The target is a TusE/DsrC/DsvC family sulfur relay protein from Desulfobulbaceae, or possibly one domain of it.

Target sequence: MATIEHNGKSYNVDEDGFLTKGMEEWDQGWVEYVKSVEGISELTDEHNKVINTLQDYYKKNGIAPMVRILSKTTGFPLKRIYELFPSGPGKGACKMAGLPKPTGCV

Starting minibinder sequence: QSKLSIKQVLQIYIYTIMMGDADDAEKYKKILKKRKKYYKNDKKMKKYVKLAEKLAKYLELFLKDPDKYEFNEETDKIMDKLMKIIKELKKEQ

A model of the two together, with the target as the first chain:
């Protein structure tokens, strides 16, 4: 368990860099931090749609959506999701969305 | 720290594949290989591992060439089976 600092705010993260308190700690500063470490040049409406879809699905279901569901719900092909989040929907998009690391064992 | 059971490792392996996380999936695949003695005589567990590895191969090919190796009806069927396996494994916890 560790702490990262970004623009004067501290975030509690696990060993893989996911927010330990999930969406309770999530804010725009966290989004900007993940954008910077992932090398994403600009957050677009498509990025935000993926993030919002992940958050809404997690709030409703208690677990992140699998890639097939995420693709169907956003309307984006899986290829496009990987273009938006080079680390993929799990390590990239779920992390930026403030979801816990998707392990399925919770 | 408590050690994950072989069934928990398999659950995580399946889930990381279905979340499209090839790097983490490879990590758990290596753990399954190192701990094969815990399921080598378990026909059901061996079947589950083989099915998960099949989907992992599709994911690997897709990531190398997304235009050629799109997820399709065959991968959908595999994902449906793996979801049933996850549910079964959770009942046994």
């Amino acid at each position: 368990m560790a702490t990262i600092e970004h623009n004067g705010k501290s975030y509690n993260v696990d060993e893989d860099g996911f927010l330990t308190k999930g969406m309770e700690e999530w804010d725009q500063g966290w989004v900007e931090y993940v954008k910077s470490v992932e090398g994403i040049s600009e957050l677009t409406d498509e990025h935000n749609k993926v993030i919002n879809t992940l958050q809404d699905y997690y709030k409703k279901n208690g677990i992140a959506p699998m890639v097939r569901i995420l693709s169907k719900t956003t309307g984006f092909p899986l290829k496009r999701i990987y273009e938006l989040f080079p680390s993929g929907p799990g390590k990239g998009a779920c992390k930026m969305a403030g979801l816990p690391k998707p392990t399925g064992c919770v | 720290q408590s050690k994950l059971s072989i069934k928990q490792v398999l659950q995580i392996y399946i889930y990381t594949i279905m979340m499209g996380d090839a790097d983490d999936a490879e990590k758990y695949k290596k753990i399954l290989k190192k701990r094969k003695k815990y399921y080598k005589n378990d026909k059901k567990m061996k079947k589950y591992v083989k099915l998960a590895e099949k989907l992992a191969k599709y994911l690997e090919l897709f990531l190398k060439d997304p235009d050629k190796y799109e997820f399709n009806e065959e991968t959908d069927k595999i994902m449906d089976k793996l979801m049933k396996i996850i549910k079964e494994l959770k009942k046994e916890q």

All structures and binding effects described here come from computation, not experiment.

Trial 1 makes the substitutions Q11A and D76E, and computed binding goes down. Binder Asp76, in helix 4, forms a salt bridge and a backbone hydrogen bond with target Arg68. The longer Glu76 keeps the bridge but loses the hydrogen bond, which may contribute. Ala11, like Gln11, only grazes the target's C-terminal tail.

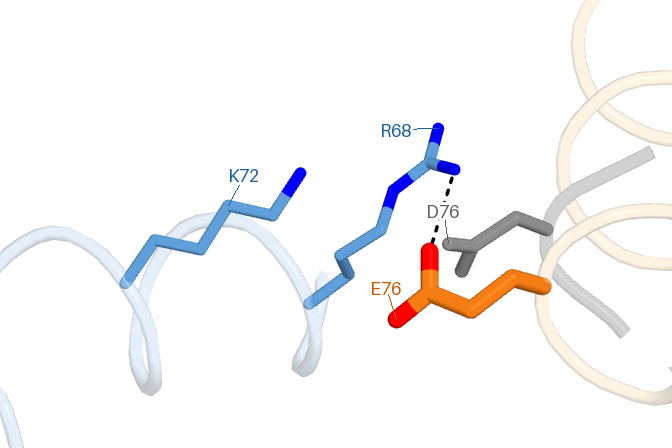
D76E near target Arg68 and Lys72, with the old side chain gray, the new one orange and target residues blue. Throughout, dashed lines are the polar contacts of just the one model drawn; the discussion ignores those that don't recur across predictions.

With D23E and F62Y in trial 2, computed binding also falls. Glu23 gains a salt bridge to target Lys91. In helix 3, Phe62 lies against target Leu78, Lys79 and Tyr82, whereas Tyr62 packs only on Leu78 and hydrogen-bonds to the Lys79 backbone. Binder Ile12 and Tyr15 also lose tail contacts, so lost packing may outweigh the polar gains.

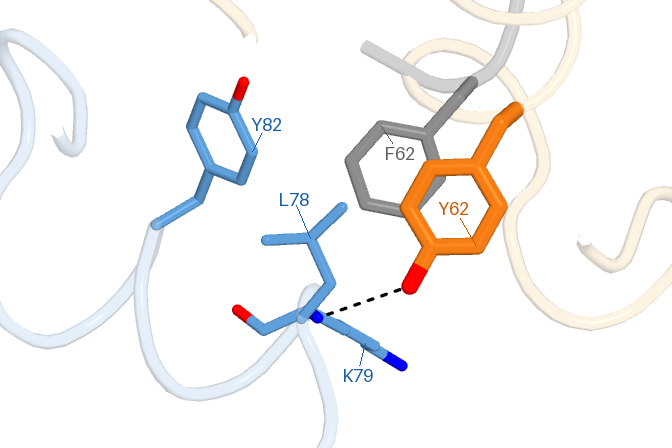
F62Y beside target Leu78, Lys79 and Tyr82.

Trial 3, Q11L with A22P, leaves computed binding about level. Leu11 in helix 1 reaches target Val106, and position 22 makes no lasting contact before or after. Binder Tyr15 trades target Thr103 and Gly104 for Ala64 and Pro102, and binder Ile12 leaves Cys105. The starting design stays.

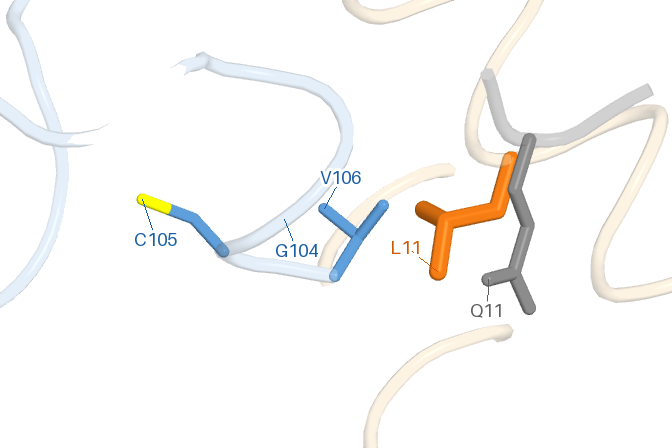
Q11L with target Gly104, Cys105 and Val106.

Y15E, L63K and M79Y together send computed binding sharply down in trial 4. Glu15 hydrogen-bonds to the target's Gly104 backbone but gives up the ring's packing on target Ile63. Lys63 still meets target Tyr82, while Tyr79 contacts target Met66 instead of Arg68. Replacing Tyr15 and Leu63 with charged residues could be costly, though neither effect is isolated.

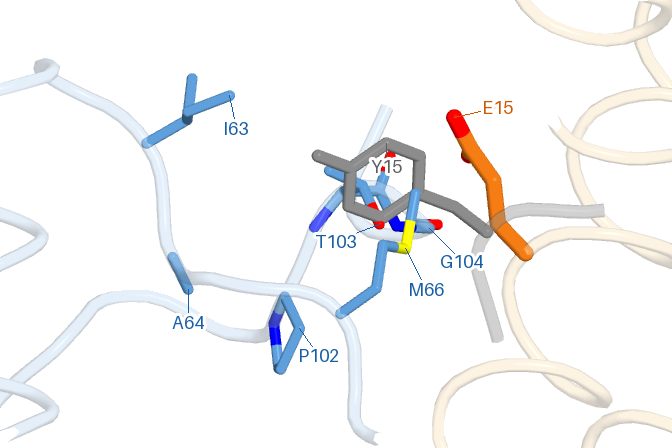
Y15E among target Ile63, Ala64, Met66 and Pro102 to Gly104.

In trial 5, D21A and K90Q lower computed binding. Asp21, in the binder's first loop, rests against target Lys91, whereas Ala21 merely brushes target Tyr82. Binder position 90 has little contact to lose, so removing an acid beside a lysine is the likelier cause.

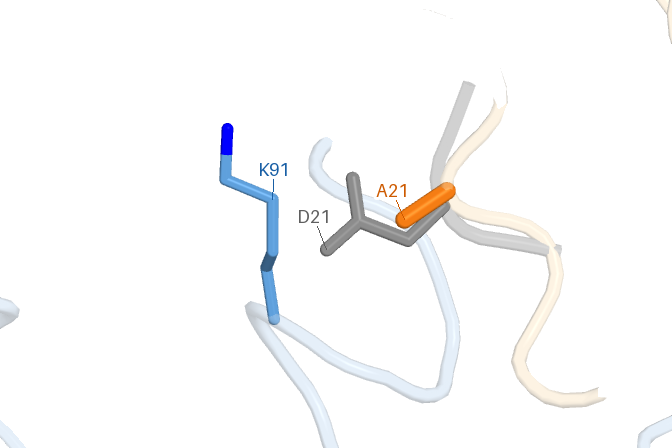
D21A next to target Lys91.

Trial 6 pairs G20A with F62W, and computed binding declines. Ala20 keeps the backbone hydrogen bond to target Tyr82 and adds packing on Val67, Tyr82 and Pro89. Trp62 has the same partners as Phe62. The extra bulk may nudge the binder, since its Asp76 loses the hydrogen bond to target Arg68.

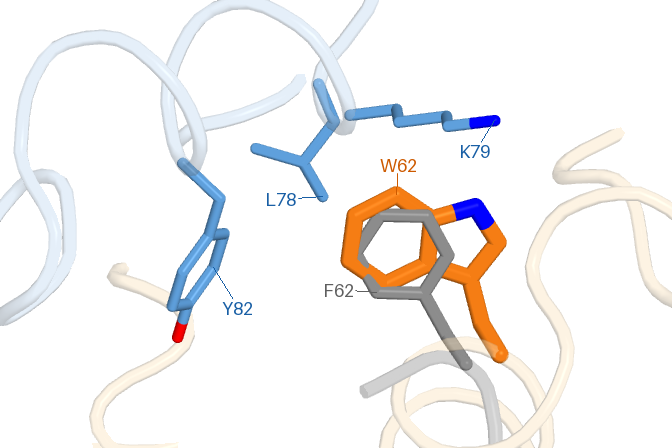
F62W against target Leu78, Lys79 and Tyr82.

Computed binding goes down with Y15S and D21A in trial 7. Ser15 loses the tyrosine's packing on target Ile63, Thr103 and Gly104, and is probably too small for the site. Ala21 still contacts target Lys91, but binder Asp24 loses its salt bridge to target Lys101.

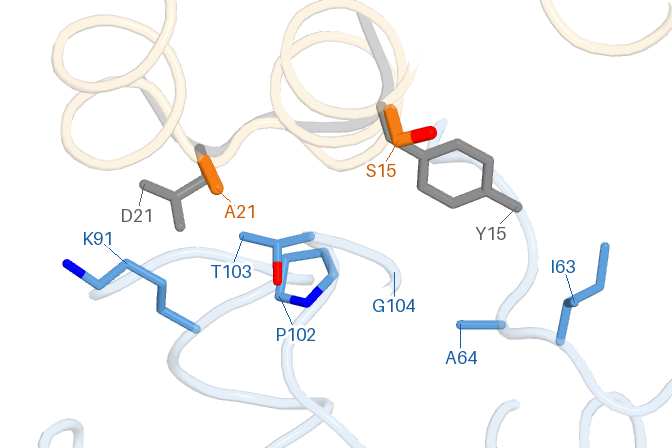
Y15S and D21A with target Ile63, Ala64, Lys91 and Lys101's neighbors Pro102 to Gly104.

Trial 8 introduces L63F and D76N, and computed binding drops steeply. The complex cannot be modelled reliably, so the new contacts are unknown. Asn76 lacks the charge that pairs with target Arg68, and Phe63 might crowd target Tyr82.

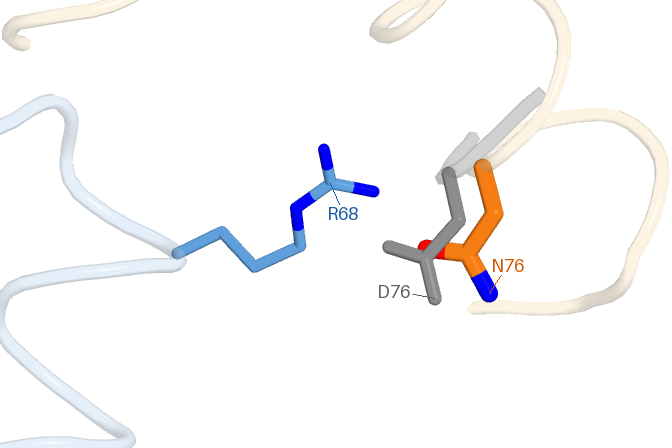
D76N near target Arg68, with the variant overlaid on the earlier design's pose.

Trial 9 combines Y15M and I86M, and computed binding goes up. Met15 keeps target Thr103 and exchanges Ile63 and Gly104 for Met66, while binder Ile12 moves from target Cys105 to Val106. A flexible nonpolar chain may fit here better than a ring. Position 86 makes no lasting target contact, although an indirect effect is possible. Both substitutions are carried forward.

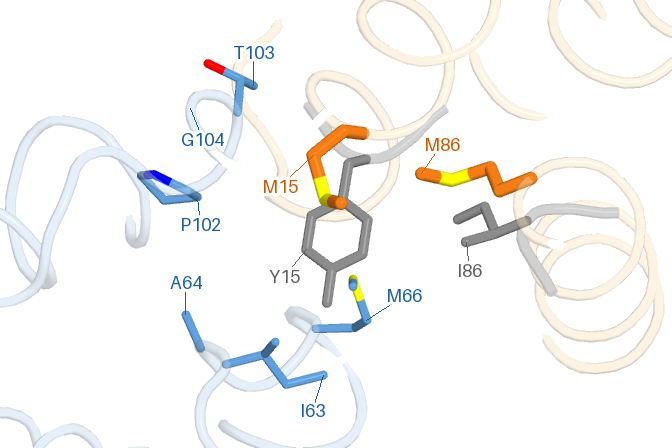
Y15M and I86M, with target Ile63, Ala64, Met66 and Pro102 to Gly104.

L63R and P66L, in trial 10, bring computed binding far below that of the best design so far. Arg63 still lies on target Tyr82, and Leu66 adds Tyr82 to the proline's contact with target Lys79. The contacts do not explain the drop. Positive charge near Lys79, or a looser loop without proline, might.

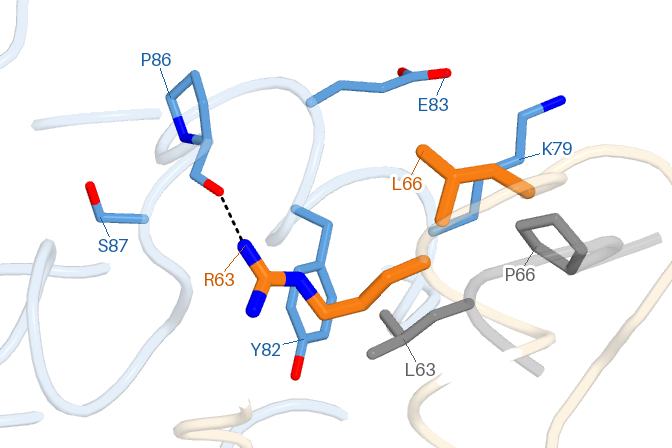
P66L and L63R with target Lys79, Tyr82, Glu83, Pro86 and Ser87.

In trial 11, I12V, M15F and D67R cause a large fall in computed binding. Val12 trades target Thr103 and Val106 for Cys105, while Phe15 packs more broadly than methionine. The clearest suspect is Arg67, which replaces a salt bridge to target Lys79 with neighboring positive charges.

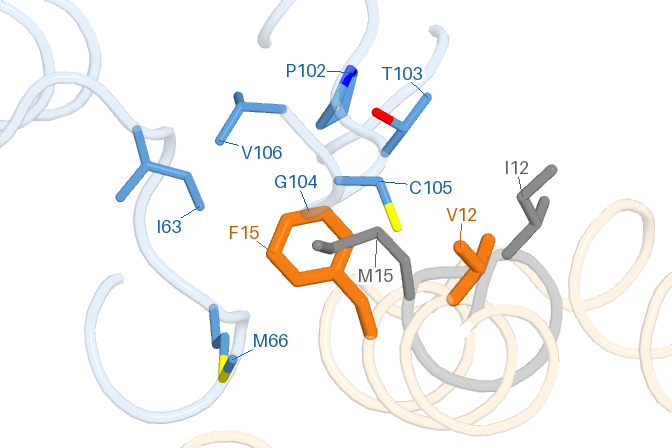
M15F and I12V with target Ile63, Met66 and Pro102 to Val106.

Computed binding rises in trial 12, with M19V and F62L. Both side chains shrink: Val19 keeps target Pro102 but leaves Met66, and Leu62 only grazes target Leu78 and Lys79. Binder Asp21 now hydrogen-bonds to the backbone of target Gly90 and Lys91, suggesting that less bulk lets its loop settle closer. Although binder Asp67 loses its salt bridge, this becomes the best design so far.

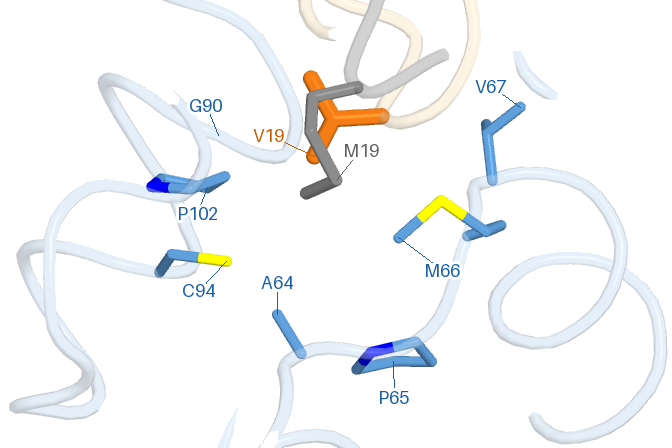
M19V among target Ala64 to Val67, Gly90, Cys94 and Pro102.

Trial 13 makes M15Y and M18Q, and computed binding goes down. Tyr15 retains target Pro102 but loses Met66 and Thr103. Gln18 keeps the backbone-to-backbone hydrogen bond with target Val67 but loses methionine's packing on Met66. Binder Gln11 and Ile12 come away from the target's tail, perhaps displaced by the ring.

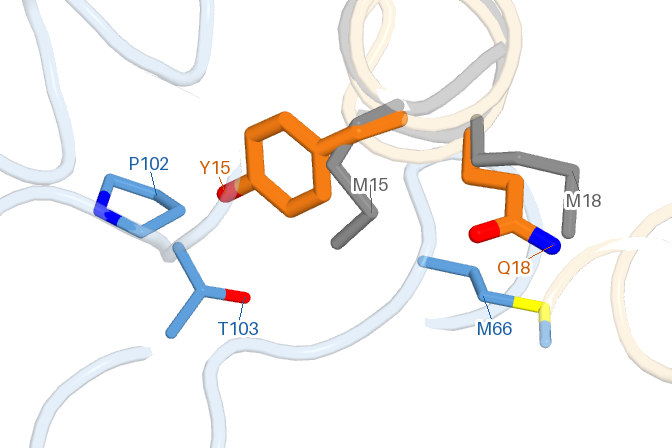
M15Y and M18Q beside target Met66, Pro102 and Thr103.

With M15L, M18Q and L63I in trial 14, computed binding goes up. Leu15 contacts only target Thr103, yet the neighboring tail contacts survive. Gln18 both packs on target Met66 and bonds to Val67, and Ile63 keeps leucine's partners, target Leu78 and Tyr82. Binder Leu62 gains packing on Leu78, and binder Met79 and Met83 on Met66. Since trial 13 also has Gln18, the difference probably lies at position 15 or 63. All three substitutions are kept.

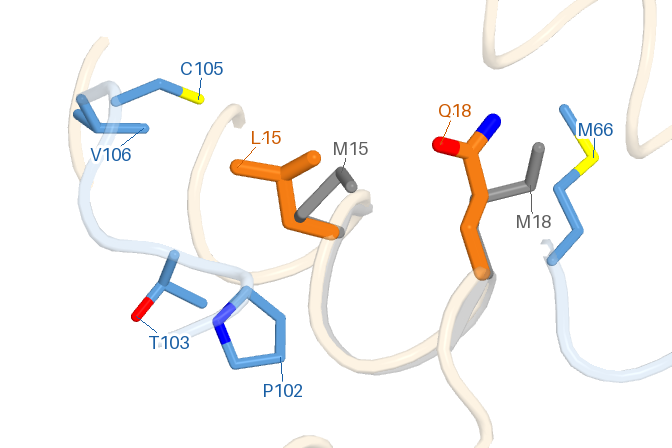
M15L and M18Q with target Met66, Pro102, Thr103, Cys105 and Val106.

L15Y, V19M and D24L lower computed binding greatly in trial 15, and the binder shifts. Tyr15 adds target Pro102, and Met19 trades target Gly90 for Ala64. Leu24 forfeits the aspartate's salt bridge to target Lys91. Binder Asp21 loses its bond to Gly90, and binder Gln8 and Gln11 leave target Val106, consistent with added bulk disturbing helix 1.

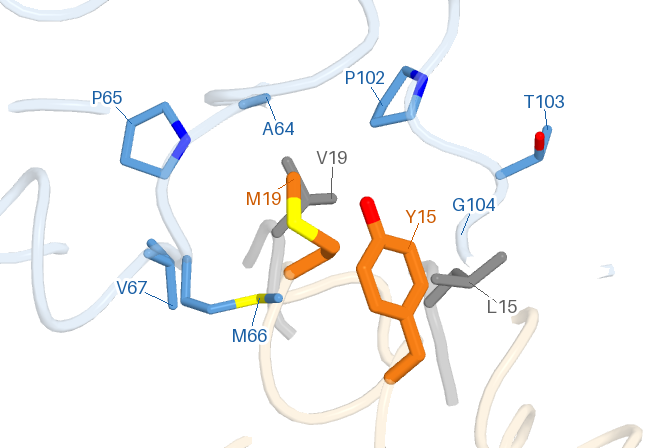
V19M and L15Y with target Ala64 to Val67 and Pro102 to Gly104.

Trial 16 tests L15Y, D24L and I63L, and computed binding again goes far down with a shifted pose. Tyr15 leaves target Thr103 for Pro102 and a hydrogen bond to the Ala64 backbone. Leu24 swaps the Lys91 salt bridge for packing on target Lys101 to Thr103, and Leu63 loses target Leu78. New salt bridges elsewhere apparently do not compensate.

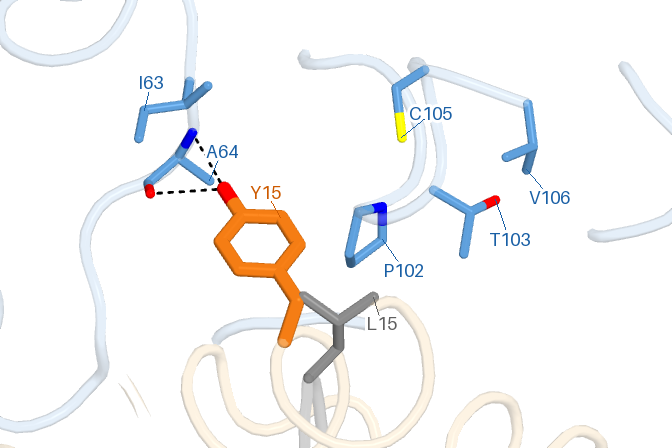
L15Y near target Ile63, Ala64, Pro102, Thr103, Cys105 and Val106.

In trial 17, L15Y and D76E reduce computed binding sharply. Tyr15 adds target Pro102 and Gly104, but binder Gln8, Gln11 and Ile12 all lose target Val106. Glu76 touches target Arg68 without a salt bridge. Lost Val106 contact accompanies every return to Tyr15, which suggests the ring disturbs this region.

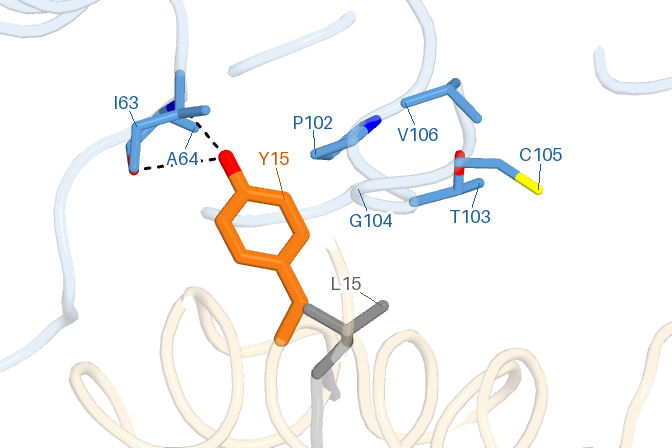
L15Y with target Ile63, Ala64 and Pro102 to Val106.

The best design overall comes from trial 14. It carries Y15L, M18Q, M19V, F62L, L63I and I86M, and its computed binding is far above the start, with a confidently modelled interface.

Final sequence: QSKLSIKQVLQIYILTIQVGDADDAEKYKKILKKRKKYYKNDKKMKKYVKLAEKLAKYLELLIKDPDKYEFNEETDKIMDKLMKIMKELKKEQ

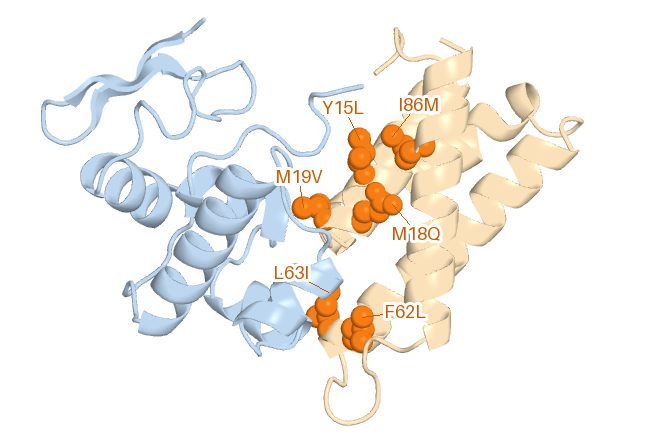
The final complex, with the target pale blue, the binder pale orange and side chains that differ from the start as orange spheres.

The predictions favor moderate, aliphatic side chains at the main nonpolar contacts, though substitutions always came in groups and individual preferences are inferred. In helix 1, binder Ile12, Leu15 and Val19 cover the target's Pro102 to Val106 tail, helped by Gln8 and Gln11. Binder Leu62 and Ile63 suit the Leu78 and Tyr82 patch, and binder Met79 and Met83 meet target Met66. The backbones of binder Gln18 and Gly20 hydrogen-bond to target Val67 and Tyr82. Aspartate is favored at binder positions 21 and 24, facing target Gly90 and Lys91, and at 76, facing target Arg68.

The predictions argue against aromatic, very small or acidic residues at binder position 15, large rings at 62 and 63, positive charge at 63 or 67 near target Lys79, and replacing those aspartates. Extra contacts at one position often come with lower computed binding, so the fit of the whole interface appears to matter more.